The binder covered two neighboring surfaces of a cyclophilin TM1367-like domain-containing protein from Candidatus Bathyarchaeota. Its single strand paired with strands from both ends of the target chain, while its helices lay across a patch of aromatic side chains and charged loops.

Target sequence: MAEGEFVRFLAPRSIDAIIRKLPVEGRAALYKEEVYFEIPVRLGKEKAKSTLEEGTIAFWPMGSALCIFFGKSQPYSPVNILGKITKNLKIFKKVKSGDTIKVELIS

Starting minibinder, 93 residues: SDEELIAALEASGISFEEFVRRFEREYDEEYPEQEGEESSEGEAGRRYRVRIVYRRSAEAEEEELSEEEQEREMLRAMARQYLRIFEAVLRSQ

All structures and effects described here were predicted by a model, and none was checked by experiment.

## Mutant 1

E37D+I52M was computed to be neutral against the starting design, which remained the running best. In the binder's strand, Met52 kept isoleucine's contacts with target Phe92 and Val103 and also reached Ile57, Ile68 and Ile85. The loop mutation removed only a glancing contact with target Pro12. The extra hydrophobic packing brought no net gain.

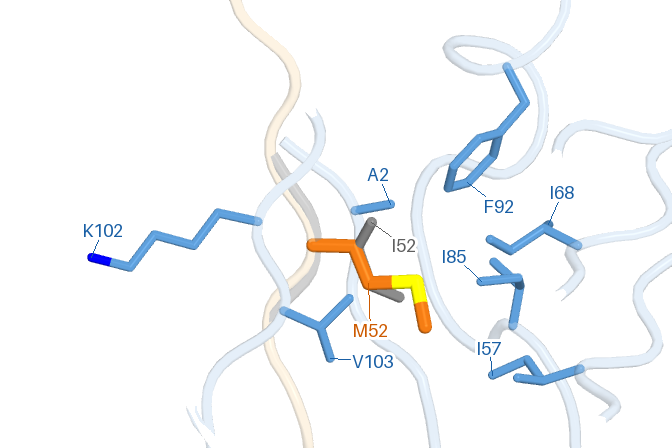
I52M near target Ile57, Ile68, Ile85, Phe92 and Val103, with the old side chain gray, the new one orange and target residues blue. Here and below, any dashes link polar atoms that lie close in one sampled model; the text counts only contacts that most of the models share.

## Mutant 2

The predicted effect of V53A+Y54F was negligible. Binder Ala53 preserved the backbone hydrogen bond to target Lys102, while binder Phe54 stayed against target Ile91, Val95 and Asp99 and added Lys94 and Ile101. The tyrosine hydroxyl appeared dispensable, but the starting design was retained.

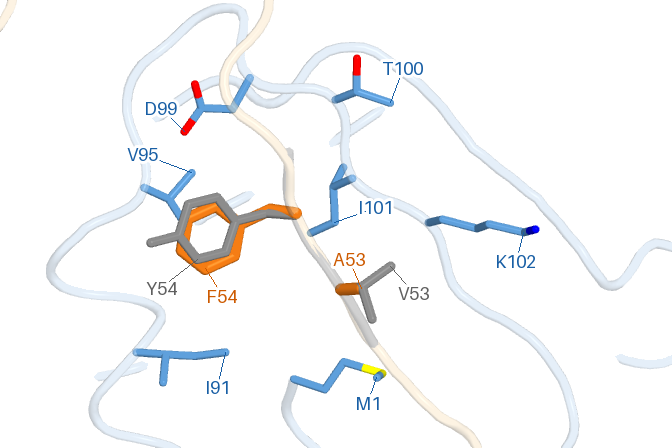
V53A+Y54F beside target Met1, Ile91, Val95, Asp99 and Lys102.

## Mutant 3

Y27F+E33R left the prediction essentially unchanged and was set aside. Lacking a hydroxyl, the binder's helical Phe27 gave up hydrogen bonds to the target backbone at Leu43 and Pro61, yet still rested on Pro61 and Met62. Binder Arg33 placed a positive charge near target Lys45, a possible source of repulsion.

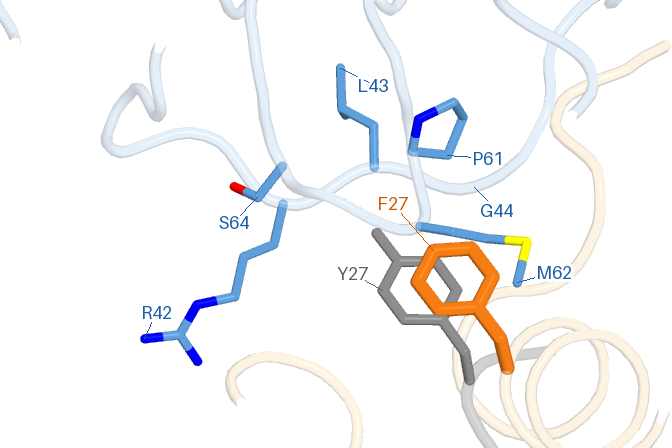
Y27F beside target Leu43, Gly44, Pro61 and Met62.

## Mutant 4

For I52V+Y54L, the computed effect was neutral, so the starting design stayed. Binder Val52 still met target Phe92 and Val103, and binder Leu54 traded target Asp99 for Phe92 and Ile101. This hydrophobic stretch seemed to accept several nonpolar shapes.

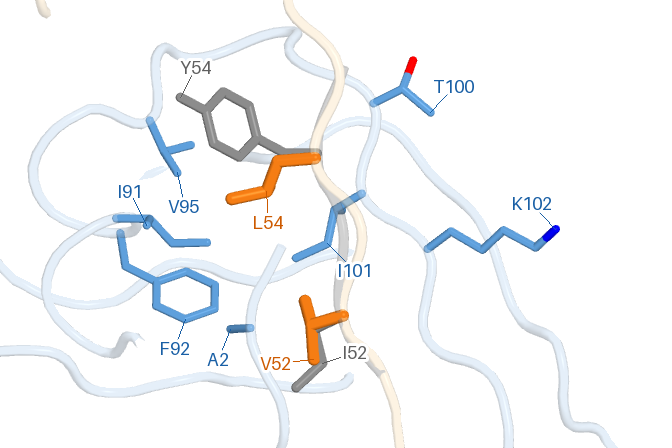
I52V+Y54L among target Ile91, Phe92, Val95 and Ile101.

## Mutant 5

R47Q+Q81Y was computed to be favorable and became the running best. In the binder's third helix, Gln81 had hydrogen-bonded to target Glu38 and Ser64. Tyr81 kept the bond to Glu38, packed against both residues and added a backbone hydrogen bond to target Arg42. On the binder's strand, Gln47 lost arginine's salt bridge to target Glu5. A ring with a polar tip plausibly suited the site around position 81, though the two mutations were not tested separately.

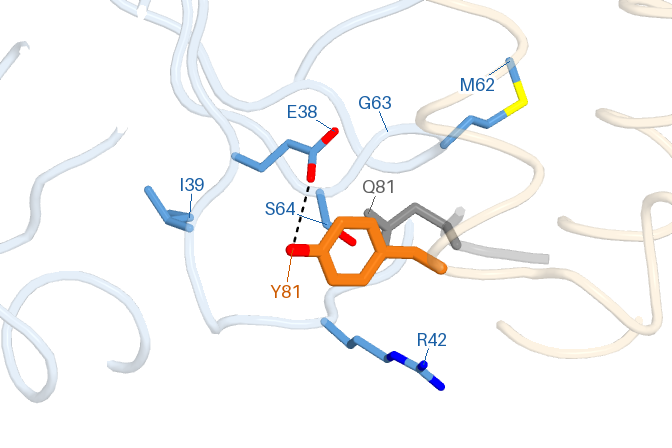
Q81Y beside target Glu38, Arg42 and Ser64.

## Mutant 6

E29R+Y48F made no appreciable predicted difference and was not kept. Binder position 29 had no lasting target contact in either form. On the strand, binder Phe48 reproduced tyrosine's packing against target Phe6, Ile15, Ile19 and Leu105, suggesting that the ring alone satisfied this pocket.

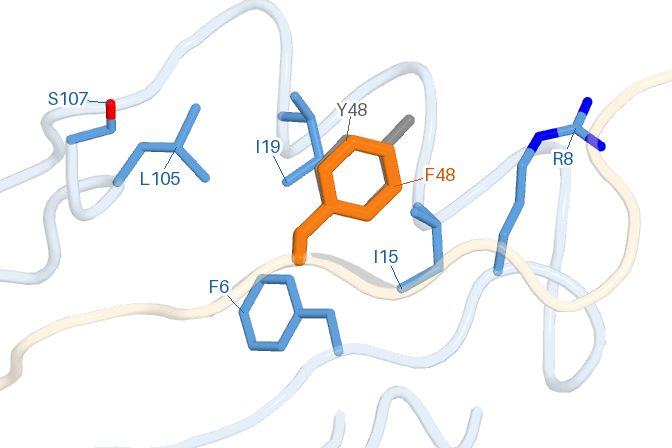
Y48F among target Phe6, Ile15, Ile19 and Leu105.

## Mutant 7

The predicted effect of A44G+Y81Q was negative relative to mutant 5. Binder Gly44 kept its backbone bond to target Phe9. The restored Gln81 still hydrogen-bonded to target Glu38, but lost the packing against it and the backbone bond to target Arg42. Removing the ring was a likely cost, although glycine may also have loosened the loop.

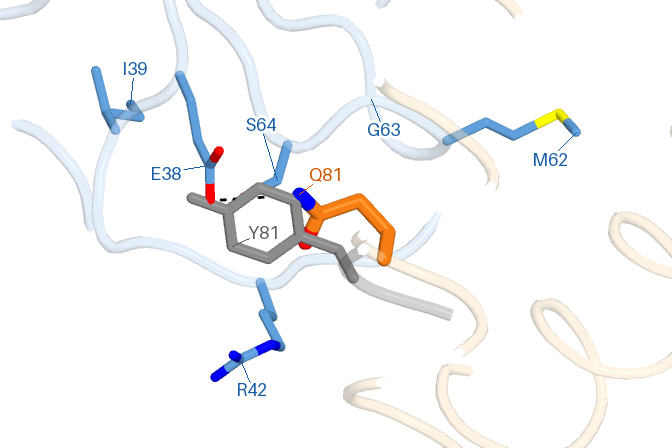
Y81Q near target Glu38, Arg42, Gly63 and Ser64.

## Mutant 8

A77T+Y81Q was computed to be unfavorable and was dropped. Binder Thr77 reached beyond target Trp60 to Tyr36 and Gly63, and binder Gln81 hydrogen-bonded to target Glu38, Ser64 and the Gly63 backbone. These added contacts apparently could not replace the tyrosine, whose removal had now accompanied two setbacks.

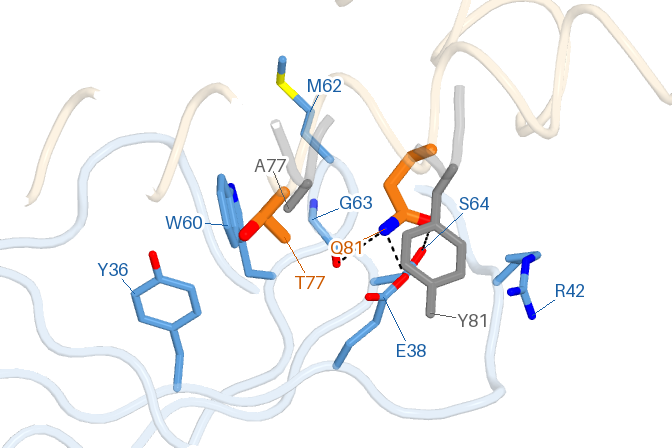
A77T+Y81Q beside target Tyr36, Glu38, Trp60, Gly63 and Ser64.

## Mutant 9

With E59Y+Y81F, the predicted effect was negative. Binder Phe81 lay against target Arg42, Met62, Gly63 and Ser64 but had no hydroxyl to offer Glu38. A ring alone may therefore have been insufficient. However, binder Tyr59 also forfeited a loop salt bridge to target Arg27, so either mutation could have contributed.

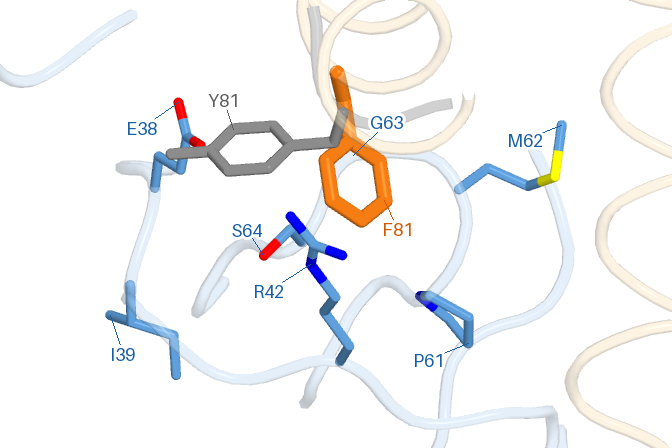
Y81F near target Glu38, Arg42, Met62 and Ser64.

## Mutant 10

V53S+E61D came out as unfavorable in the computation. Both binder positions kept their backbone bonds, to target Lys102 and Ser97 respectively, so their own contacts did not explain the result. Binder Arg51 did lose its salt bridge to target Glu104, and serine may have supported the strand less well than valine.

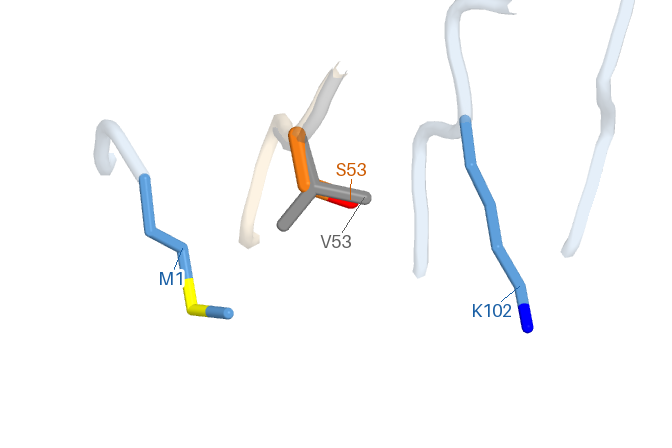
V53S beside target Met1 and Lys102.

## Mutant 11

R51L+Y54L had a negative predicted effect. Binder Leu51 preserved the strand pairing and the packing against target Met1, Glu104 and Ile106, but could not form the salt bridge to Glu104. Binder Leu54 made the same contacts as in the neutral mutant 4, leaving the lost charge as the likelier cause.

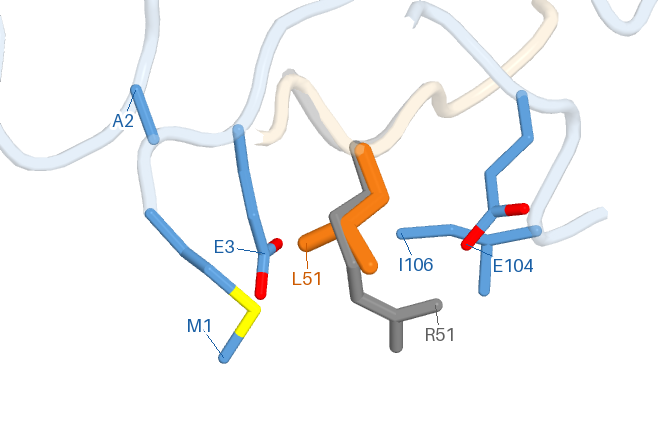
R51L near target Met1, Glu104 and Ile106.

## Mutant 12

E37I+V50Y was computed to be unfavorable. Binder Val50 had fitted among target Gly4, Phe6, Val103, Glu104 and Leu105. Tyrosine left the last two and reached target Ile57, Ile85 and the Lys84 backbone, while neighboring binder strand residues lost contacts, perhaps through crowding. Binder Ile37 also gave up a loop salt bridge to target Lys47.

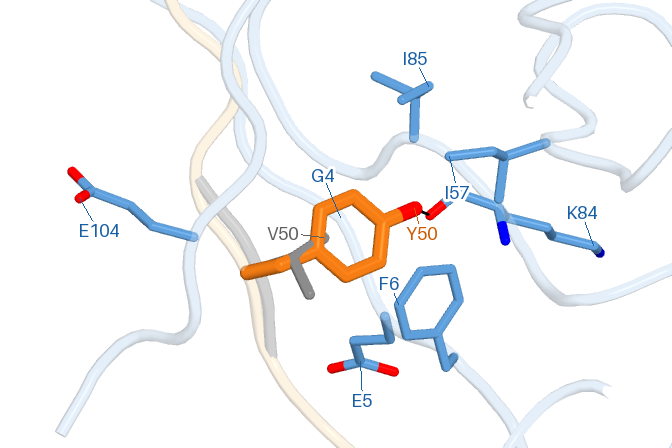
V50Y among target Gly4, Phe6, Ile57, Lys84 and Ile85.

## Mutant 13

The prediction for Q34E+Q47V was negative. In the binder's loop, Gln34 had hydrogen-bonded to target Arg13, whereas Glu34 only grazed it despite their opposite charges. Binder Val47 touched target Glu5 as glutamine had. The loop thus showed the clearer loss, although neither mutation was isolated.

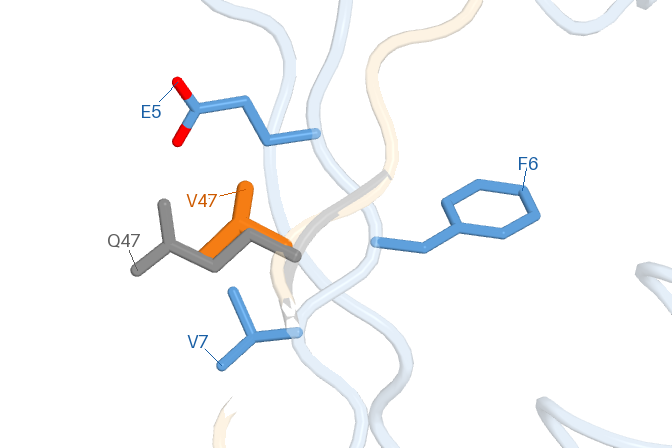
Q47V beside target Glu5, Phe6 and Val7.

## Mutant 14

E24T+A60H was computed to be unfavorable, leaving mutant 5 as the running best. From the binder's second helix, Glu24 had formed a salt bridge with target Lys45 and touched Met62 and Pro78. The shorter, uncharged threonine reached only Met62, a plausible cost. Binder His60 lost the faint loop contacts that alanine had made.

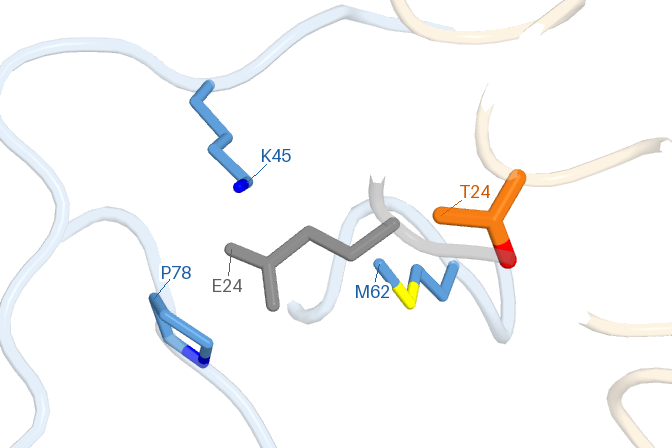
E24T near target Lys45, Met62 and Pro78.

## Mutant 15

The predicted effect of Y27F+Y48F was positive, making it the new running best. Binder Phe27 lost the hydrogen bond to the target Leu43 backbone but stayed against Gly44, Pro61 and Met62. Binder Phe48 kept its hydrophobic pocket, and binder Glu71 gained a hydrogen bond to target Tyr76. Shedding hydroxyls may have eased burial of the rings. Yet each mutation had appeared in a neutral pair earlier, and the contacts did not clearly explain why this combination differed.

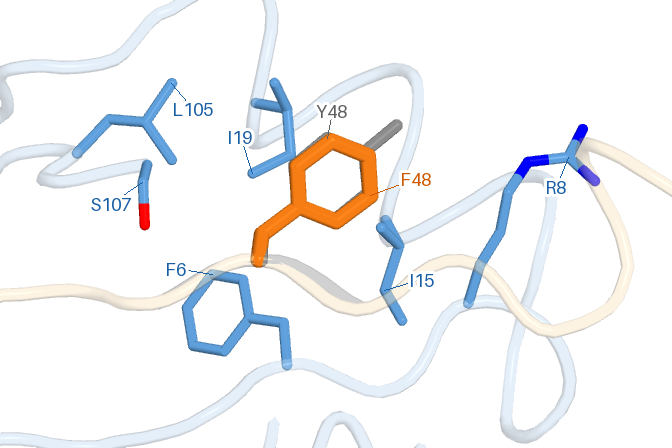
Y48F surrounded by target Phe6, Ile15, Ile19 and Leu105.

## Mutant 16

E24Q+E59A was computed to be strongly unfavorable and was discarded. Binder Gln24, similar in size to glutamate but uncharged, lost target Lys45 and Pro78 and kept only Met62. Binder Asp28 also parted from target Lys45, and binder Glu71 lost its bond to target Tyr76. Since binder position 59 had no stable contact before or after, the missing charge at 24 was the more likely cause, consistent with mutant 14.

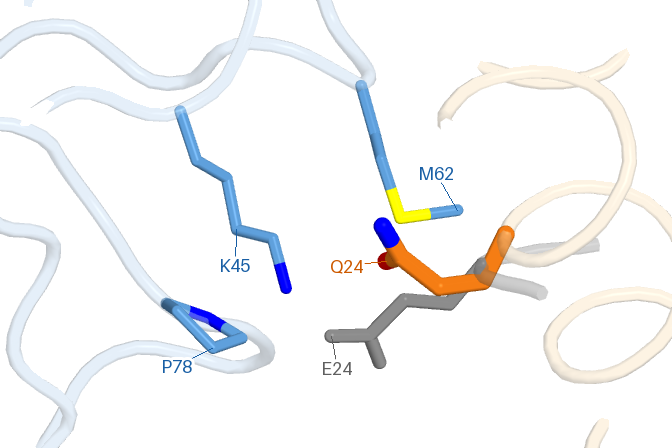
E24Q beside target Lys45, Met62 and Pro78.

## Final design

Mutant 15 was the best overall. It carried Y27F+R47Q+Y48F+Q81Y, whose combined predicted effect relative to the start was strongly positive, and its interface was modelled with confidence.

Final sequence: SDEELIAALEASGISFEEFVRRFEREFDEEYPEQEGEESSEGEAGRQFRVRIVYRRSAEAEEEELSEEEQEREMLRAMARYYLRIFEAVLRSQ

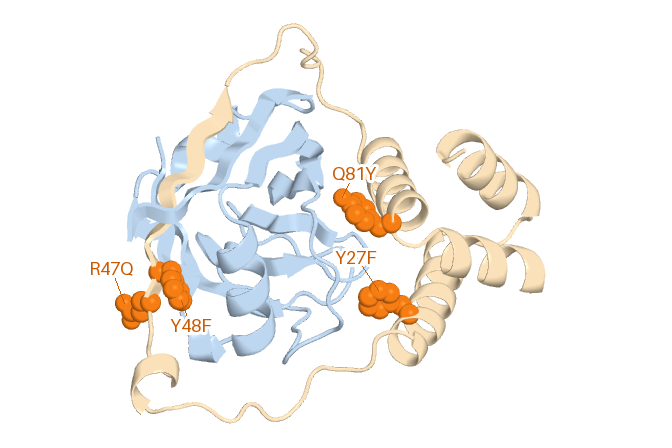
The final complex, with the target pale blue, the binder pale orange and side chains that differ from the start as orange spheres.

## What this target wants

Along the binder's strand, the predictions favored continuous backbone pairing, phenylalanine at 48 in the pocket around target Phe6, a compact valine at 50, and arginine at 51 opposite target Glu104. Binder positions 52 and 54 tolerated several hydrophobic side chains.

On the binder's helices, they favored glutamate at 24 facing target Lys45, an aromatic ring at 27 against target Pro61 and Met62, and tyrosine at 81 against target Glu38 and Ser64. That tyrosine's hydrogen bond to Glu38 was not evident in the final model, so the hydroxyl's role remained uncertain.

Judging from paired mutations, the binder changes to avoid were removing the charge at 24 or 51, replacing Tyr81 with glutamine or phenylalanine, and placing a bulky ring at 50. Serine at 53 and glutamate at 34 were more tentatively disfavored.